Substitutions in a minibinder against NADH-quinone oxidoreductase subunit E

The starting design is a helical minibinder of 88 residues, modelled against NADH-quinone oxidoreductase subunit E from Pseudomonadota. Every structure and every effect on binding described here comes from computation, not experiment.

Target sequence: MSTLLSKEIKLEIDHWIKKYPKDKAQSALLPALHIIQNHSQYNYITKQDMRELAAYLDIPEVSVEAVATFYSMYNLKKTGVNQIGVCTNISCMLRGSEQIMEHIEKKLKINVNQTTSDGNFTLKEVECLGACVGAPMLHINDQYYENLTLTKVDNLLEEFKKNHANK

Starting binder sequence: SSELRERYVEIKREAAELARKGGSASEEELRELMDFMEELFYEVVEEGDQEFIFLVFELLFEFVLRYGGNEEFEERFLEIFEAFLERQ

This is the structural model for those sequences.
């Protein structure tokens, strides 16, 4: 715990602080929270992270917490090393995404918004807002996979499970 | 509107393709996508659908952070962020 805001994280945050010339540390709050989340092991922001960020930006901790709770892109609880997002809007469901979601839930033995007990996967719904030509589709972290079959899903889950185990 | 939502879906699809390329996406491809996102953002702001405004803003923000170090995109994002805050 010796450096919750590492030199690397501070350098990235400072980059954004410099973009906001005046009143200014507060304006860097959105990118700062995202930077902290991305560098974390479980892709989330802790209470201690908020406290340290508040001190670094010289703003009240409650102000940091307010922003972190307001925007849905910030995770305030541990998430899996691998984040799986399945598109489940109506057009994607008509192309079989519900079957994909059900398959993943059964395979990983979790429901949507849950994390596997080994910390490997978090499963969530994502919105692709309709006519997805590539449906059924999902993403794992920053990578998108289209035209899914149950076999493709199994292969992806095994691939990312192996990568986690080798770390 | 349904037109704007269709454009959002198309832009997300293109973003997914560029993400699959990783570092091999060309700067021209990235700039074109940034142009589409920015245009969509201002049109969605005009409609006033706060939830949709948040979705487009989040898409833009993640794009700019993913391709951090691109000074042009970061400066364009600052203008978008200011416009977003004015609507809150």
């Amino acid at each position: 715990m010796s450096t919750l805001l590492s030199k690397e994280i501070k350098l990235e945050i400072d980059h954004w602080i410099k973009k906001y010339p005046k009143d200014k540390a507060q304006s860097a709050l959105l990118p700062a929270l995202h930077i902290i989340q991305n560098h974390s092991q479980y892709n989330y922001i802790t209470k201690q992270d908020m406290r340290e960020l508040a001190a670094y930006l010289d703003i009240p901790e409650v102000s940091v917490e307010a922003v972190a709770t307001f925007y849905s892109m910030y995770n305030l609880k541990k998430t899996g090393v691998n984040q799986i997002g399945v598109c489940t809007n109506i057009s994607c469901m008509l192309r079989g995404s519900e079957q994909i979601m059900e398959h993943i839930e059964k395979k990983l033995k979790i429901n949507v918004n849950q994390t596997t007990s080994d910390g490997n996967f978090t499963l969530k719904e994502v919105e692709c807002l309709g006519a997805c030509v590539g449906a059924p589709m999902l993403h794992i972290n920053d990578q998108y996979y289209e035209n899914l079959t149950l076999t493709k899903v199994d292969n992806l889950l095994e691939e990312f499970k192996k990568n986690h185990a080798n770390k | 509107s349904s037109e704007l939502r269709e454009r959002y879906v198309e832009i997300k699809r293109e973003a997914a393709e560029l993400a699959r390329k990783g570092g091999s996406a060309s700067e021209e491809e990235l700039r074109e996508l940034m142009d589409f996102m920015e245009e969509l953002f201002y049109e969605v702001v005009e409609e006033g659908d706060q939830e949709f405004i948040f979705l487009v803003f989040e898409l833009l923000f993640e794009f700019v952070l993913r391709y951090g170090g691109n000074e042009e995109f970061e400066e364009r994002f600052l203008e978008i962020f200011e416009a977003f805050l004015e609507r809150q």

The binder sits on the target through helices 1, 3 and 4. Helix 1 rests against target loop residues L129 and A131. Helix 3 lays mostly hydrophobic side chains across the target's W16, L30, P31, H34, F70 and M73. Helix 4 runs along the target's H15, W16, K19 and Y20, with binder residues E71 and E74 both pairing with K19.

Round 1. E74H replaces a helix 4 glutamate that forms a salt bridge with target K19, hydrogen-bonds to H15 and lies against W16. The resulting design is predicted to bind more loosely than the running best, here the starting design. It cannot be placed reliably on the target, possibly because histidine lacks the negative charge that pairs with K19.

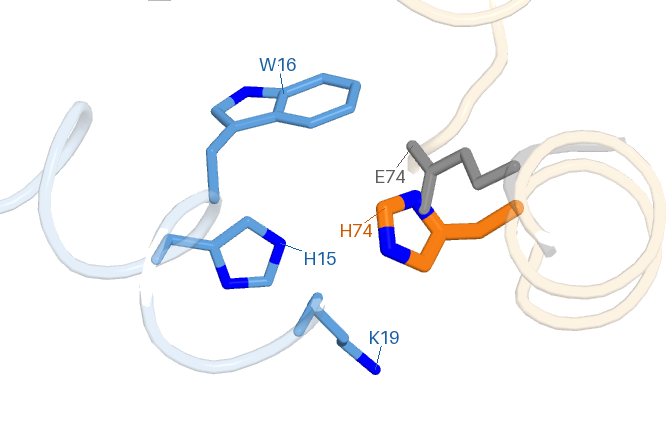
E74H beside target H15, W16 and K19, with the old side chain gray, the new one orange and target residues blue. These views use one predicted model apiece and draw its polar contacts as dashes; only those that persist from model to model count as bonds in the text.

Round 2. E17Q alters a helix 1 residue that has no lasting contact with the target. When it is introduced, predicted binding is essentially unchanged. The glutamine finds no steady partner either, which probably explains the result, and E17 stays.

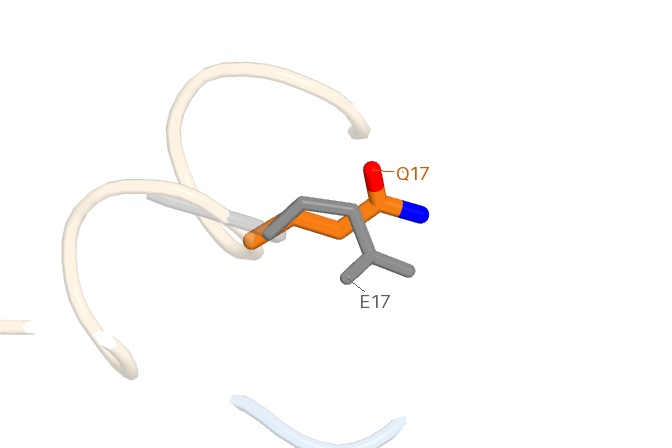
E17Q, with no target residue near enough to be drawn.

Round 3. E58R/F61Y changes helix 3, where E58 touches target M73 and F61 nestles among L30, P31, H34 and M73. The pair is a predicted setback for binding, and no dependable binding position emerges. The reversed charge or the added hydroxyl in a largely nonpolar site could be responsible, but their effects cannot be separated.

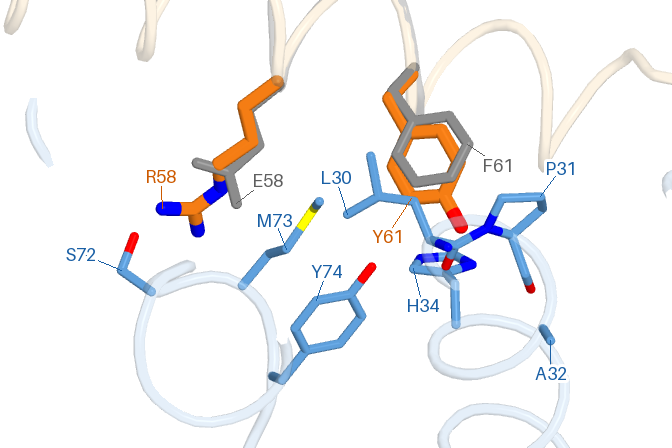
E58R/F61Y with target residues including L30, P31, H34, S72 and M73.

Round 4. R20G/L65P replaces a helix 1 arginine that grazes target Q143 and Y144, and a helix 3 leucine lying against target W16 and H34. Modelled binding under these substitutions is impaired, and the binder's placement becomes uncertain. Both glycine and proline tend to destabilize helices, so either may be at fault.

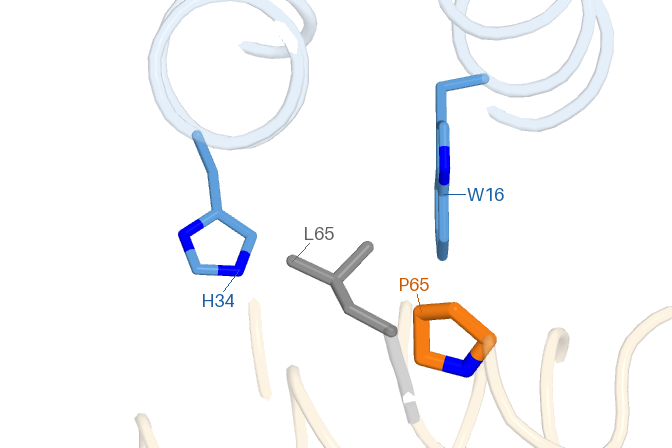
L65P with target W16 and H34.

Round 5. E74M returns to the glutamate that engages target H15, W16 and K19. This variant is expected to be a looser binder than the running best, and it has no well-defined seat on the target. Since neither histidine nor methionine stands in for glutamate, the carboxylate's bonds to K19 and H15 probably matter more than bulk.

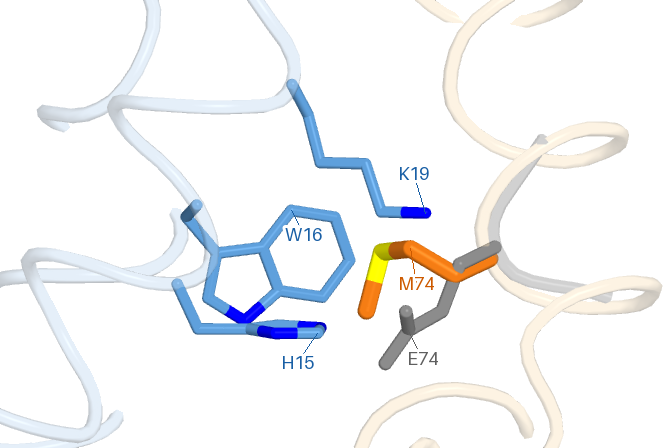
E74M with target H15, W16 and K19.

Round 6. F81H exchanges a helix 4 ring that rests on target Y20 and L30. With it in place, predicted binding is greatly improved. H81 keeps both contacts, reaches S27 and hydrogen-bonds to Y20, while binder K12 gains a hydrogen bond to target Y144. Histidine likely suits this partly polar site because it offers a flat ring that can also hydrogen-bond. F81H is carried forward.

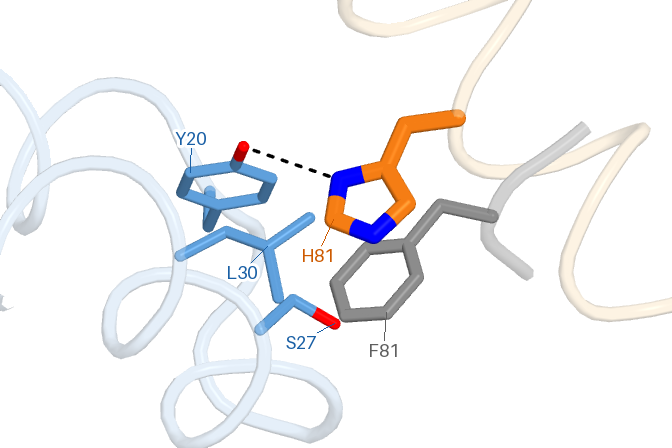
F81H with target Y20, S27 and L30.

Round 7. L55R replaces a helix 3 leucine that only brushes target E127. It is computed to be a neutral change for binding. The arginine leans on target L129 and binder A16 meets target Y144, but the hydrogen bond from binder K12 to Y144 disappears. These shifts may cancel out, and L55 stays.

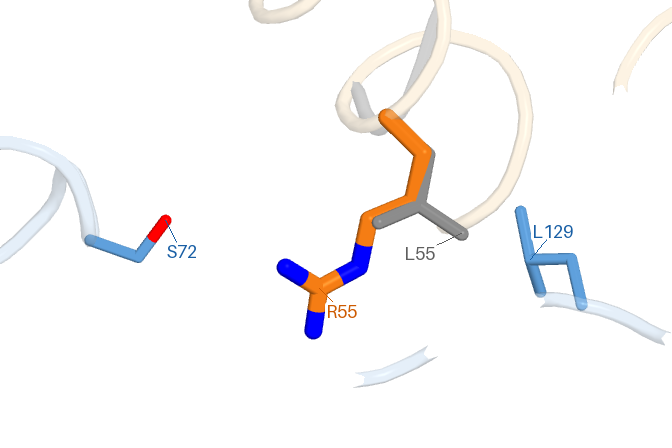
L55R with target S72 and L129.

Round 8. R5N shortens a helix 1 side chain lying against target L129. Binding is predicted to be preserved. The asparagine keeps that contact and adds a hydrogen bond to the L129 backbone, which may merely repay the cost of displacing water. The substitution is not kept.

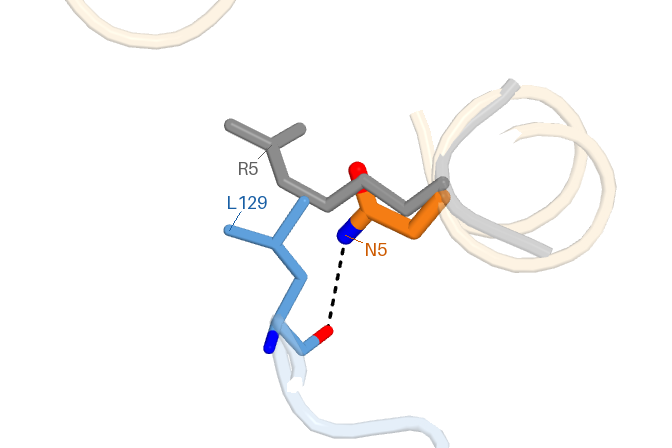
R5N with target L129.

Round 9. L78F enlarges a helix 4 residue in contact with target K19 and Y20. The result is a looser predicted binder than the running best. The ring retains both neighbours and also reaches target P21, so the contacts alone do not explain the decline. Phenylalanine may be too bulky to sit comfortably here.

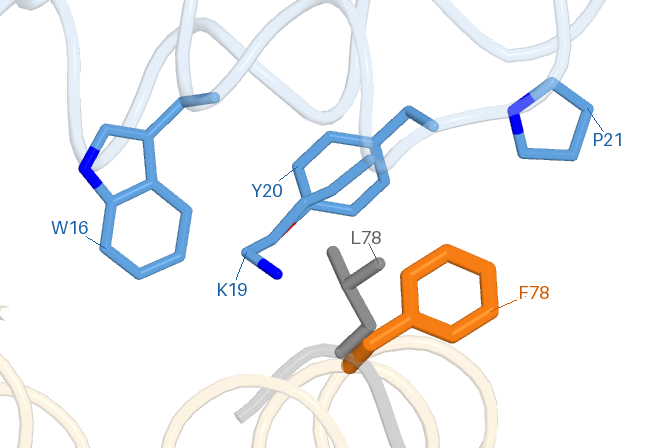
L78F with target W16, K19, Y20 and P21.

Round 10. E58Y replaces a helix 3 glutamate that, in the running best, touches target M73 and hydrogen-bonds to the backbone and side chain of S72. When it is introduced, modelled binding weakens. The tyrosine stays against M73 and bonds to target H34, but gives up S72, and binder F57 loses touch with target Y71. A carboxylate appears to hold this target loop better than a large ring does.

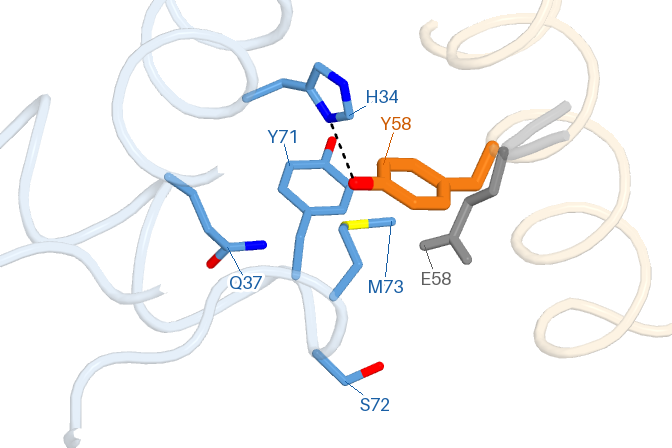
E58Y with target H34, Q37, Y71, S72 and M73.

Round 11. F54E puts a charge on helix 3 where phenylalanine meets target F70 and Y71. It is a neutral change for predicted binding. The glutamate retains only F70, while binder R20 gains a hydrogen bond to target Q143. Either the ring contributes little or the new bond compensates. F54 stays.

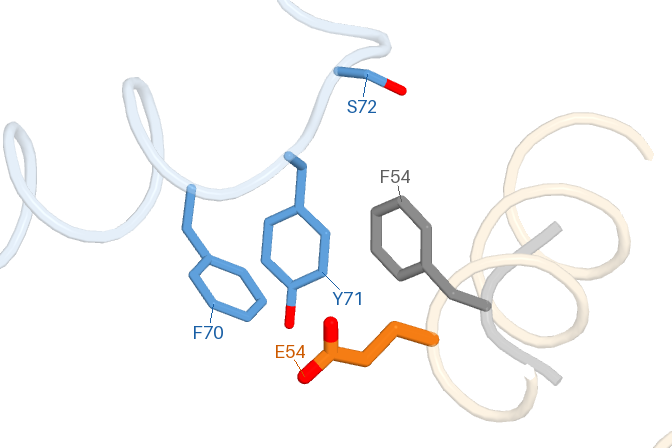
F54E with target F70, Y71 and S72.

Round 12. V64E changes a helix 3 valine that now makes only glancing contact with target W16. Computed binding is severely impaired, and no reliable arrangement of the complex is found. A likely cause is a charge forced into the hydrophobic surroundings of W16, where it would be poorly solvated. A light contact does not mean that a position is free to vary.

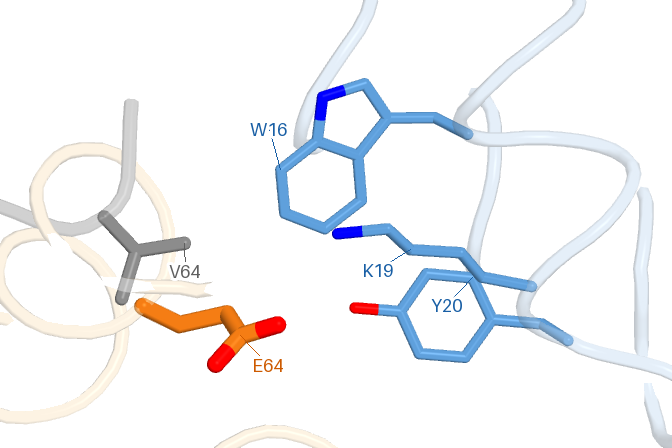
V64E with target W16, K19 and Y20.

Round 13. F57N removes a helix 3 ring that spans target L30 and Y71. The variant is predicted to hold the target less tightly than the running best. The asparagine hydrogen-bonds to Y71 but no longer reaches L30, and binder F54 and F77 lose target Y71 and W16, respectively. The lost packing seems to outweigh both the new bond and the relief of a close approach between the like charges of binder E51 and target E127.

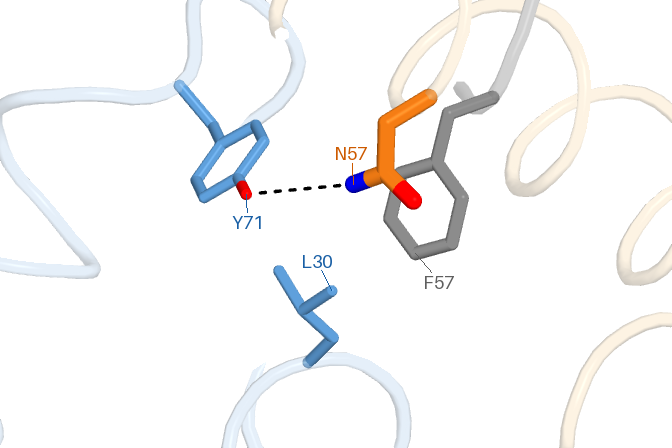
F57N with target L30 and Y71.

Round 14. F57L puts a smaller hydrophobic residue in place of the same ring between target L30 and Y71. With this substitution, predicted binding is weakened. The leucine touches only Y71, binder Y8 loses target L129, and binder H81 no longer packs against target Y20. Both replacements of F57 lose L30, suggesting that the ring's reach matters as well as its hydrophobicity.

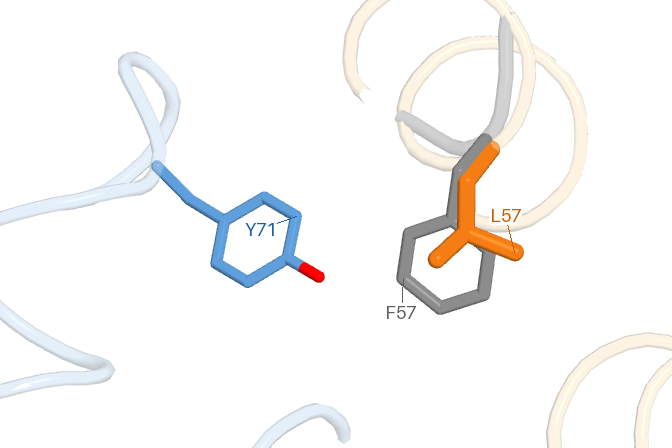
F57L with target Y71.

Round 15. E71D/L78V shortens two helix 4 residues, a glutamate paired with target K19 and a leucine resting on K19 and Y20. Together they are a predicted improvement for binding. D71 keeps the salt bridge, V78 keeps both neighbours, and binder V64 settles against target W16. Shorter side chains may allow a closer fit, consistent with the L78F result, though neither substitution can be credited alone. Both join F81H in the running best.

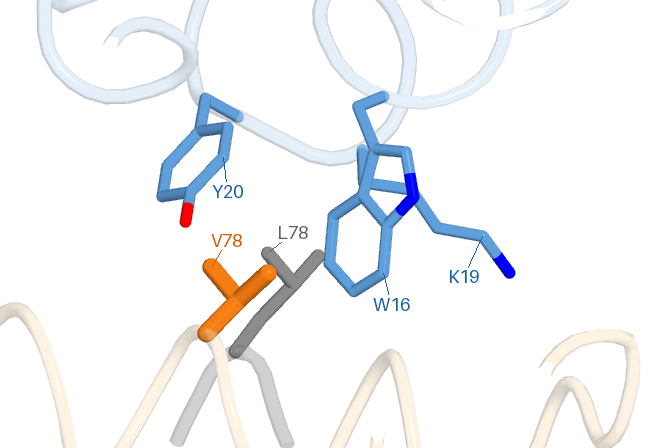
L78V with target W16, K19 and Y20.

Round 16. L65M replaces a helix 3 leucine whose steady partner in the running best is target H34. Modelled binding under this substitution is improved. The methionine spans target W16, P31 and H34. Nearby, binder F61 gains contact with H34, binder E62 hydrogen-bonds to it, and binder F77 reaches target L30. The flexible, unbranched chain probably follows this surface better than leucine does, and L65M is carried forward.

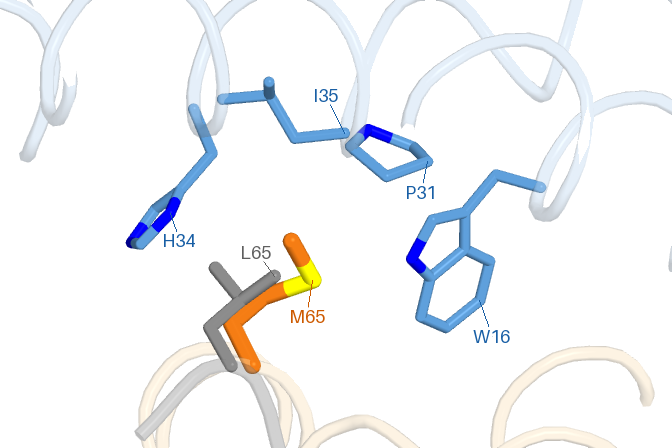
L65M with target W16, P31, H34 and I35.

Round 17. F54M revisits the ring lying against target F70 and Y71. The variant is predicted to bind about as tightly as the running best. The methionine keeps both contacts, although binder E62 slips away from target M73. As with F54E, a ring seems dispensable here, and the substitution is not kept.

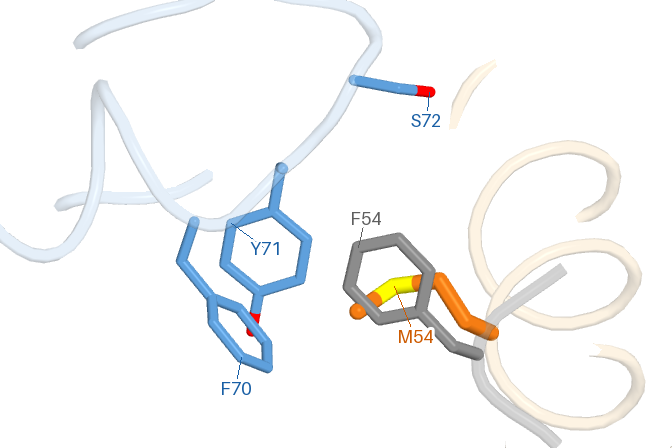
F54M with target F70, Y71 and S72.

The best design overall is that of round 16, which carries L65M/E71D/L78V/F81H and is predicted to bind far better than the start, with a confidently modelled interface.

Final binder sequence: SSELRERYVEIKREAAELARKGGSASEEELRELMDFMEELFYEVVEEGDQEFIFLVFELLFEFVMRYGGNDEFEERFVEIHEAFLERQ

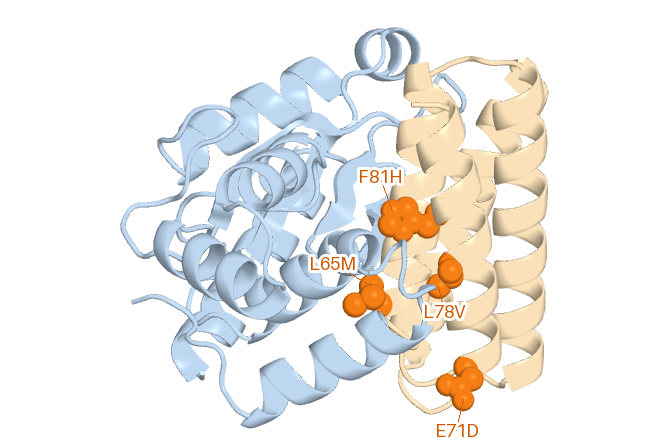
The final complex, with the target pale blue, the binder pale orange and the side chains that differ from the start as orange spheres.

The predictions favor a hydrophobic centre covering target W16, L30, P31, H34 and Y71, supplied by binder F57, F61, V64, M65 and F77. Among the residues tried, it does best with a full aromatic ring at 57, a small nonpolar residue at 64 and a flexible methionine at 65. The roles of F61 and F77 are inferred from their contacts, since neither is changed alone.

Around that centre, the predictions favor matched polar groups on the binder: histidine at 81 for target Y20, glutamate at 58 for target S72, and glutamate at 74 for target H15 and K19. A short acid at 71 and a compact hydrophobic residue at 78 are favored as a pair. Binder positions 5, 17, 54 and 55 tolerate the substitutions tried. The changes to avoid are a negative charge at 64 above all, loss of the acid at 58 or 74, a smaller residue at 57, a bulky ring at 78 and, probably, helix-breaking residues in the helices that face the target.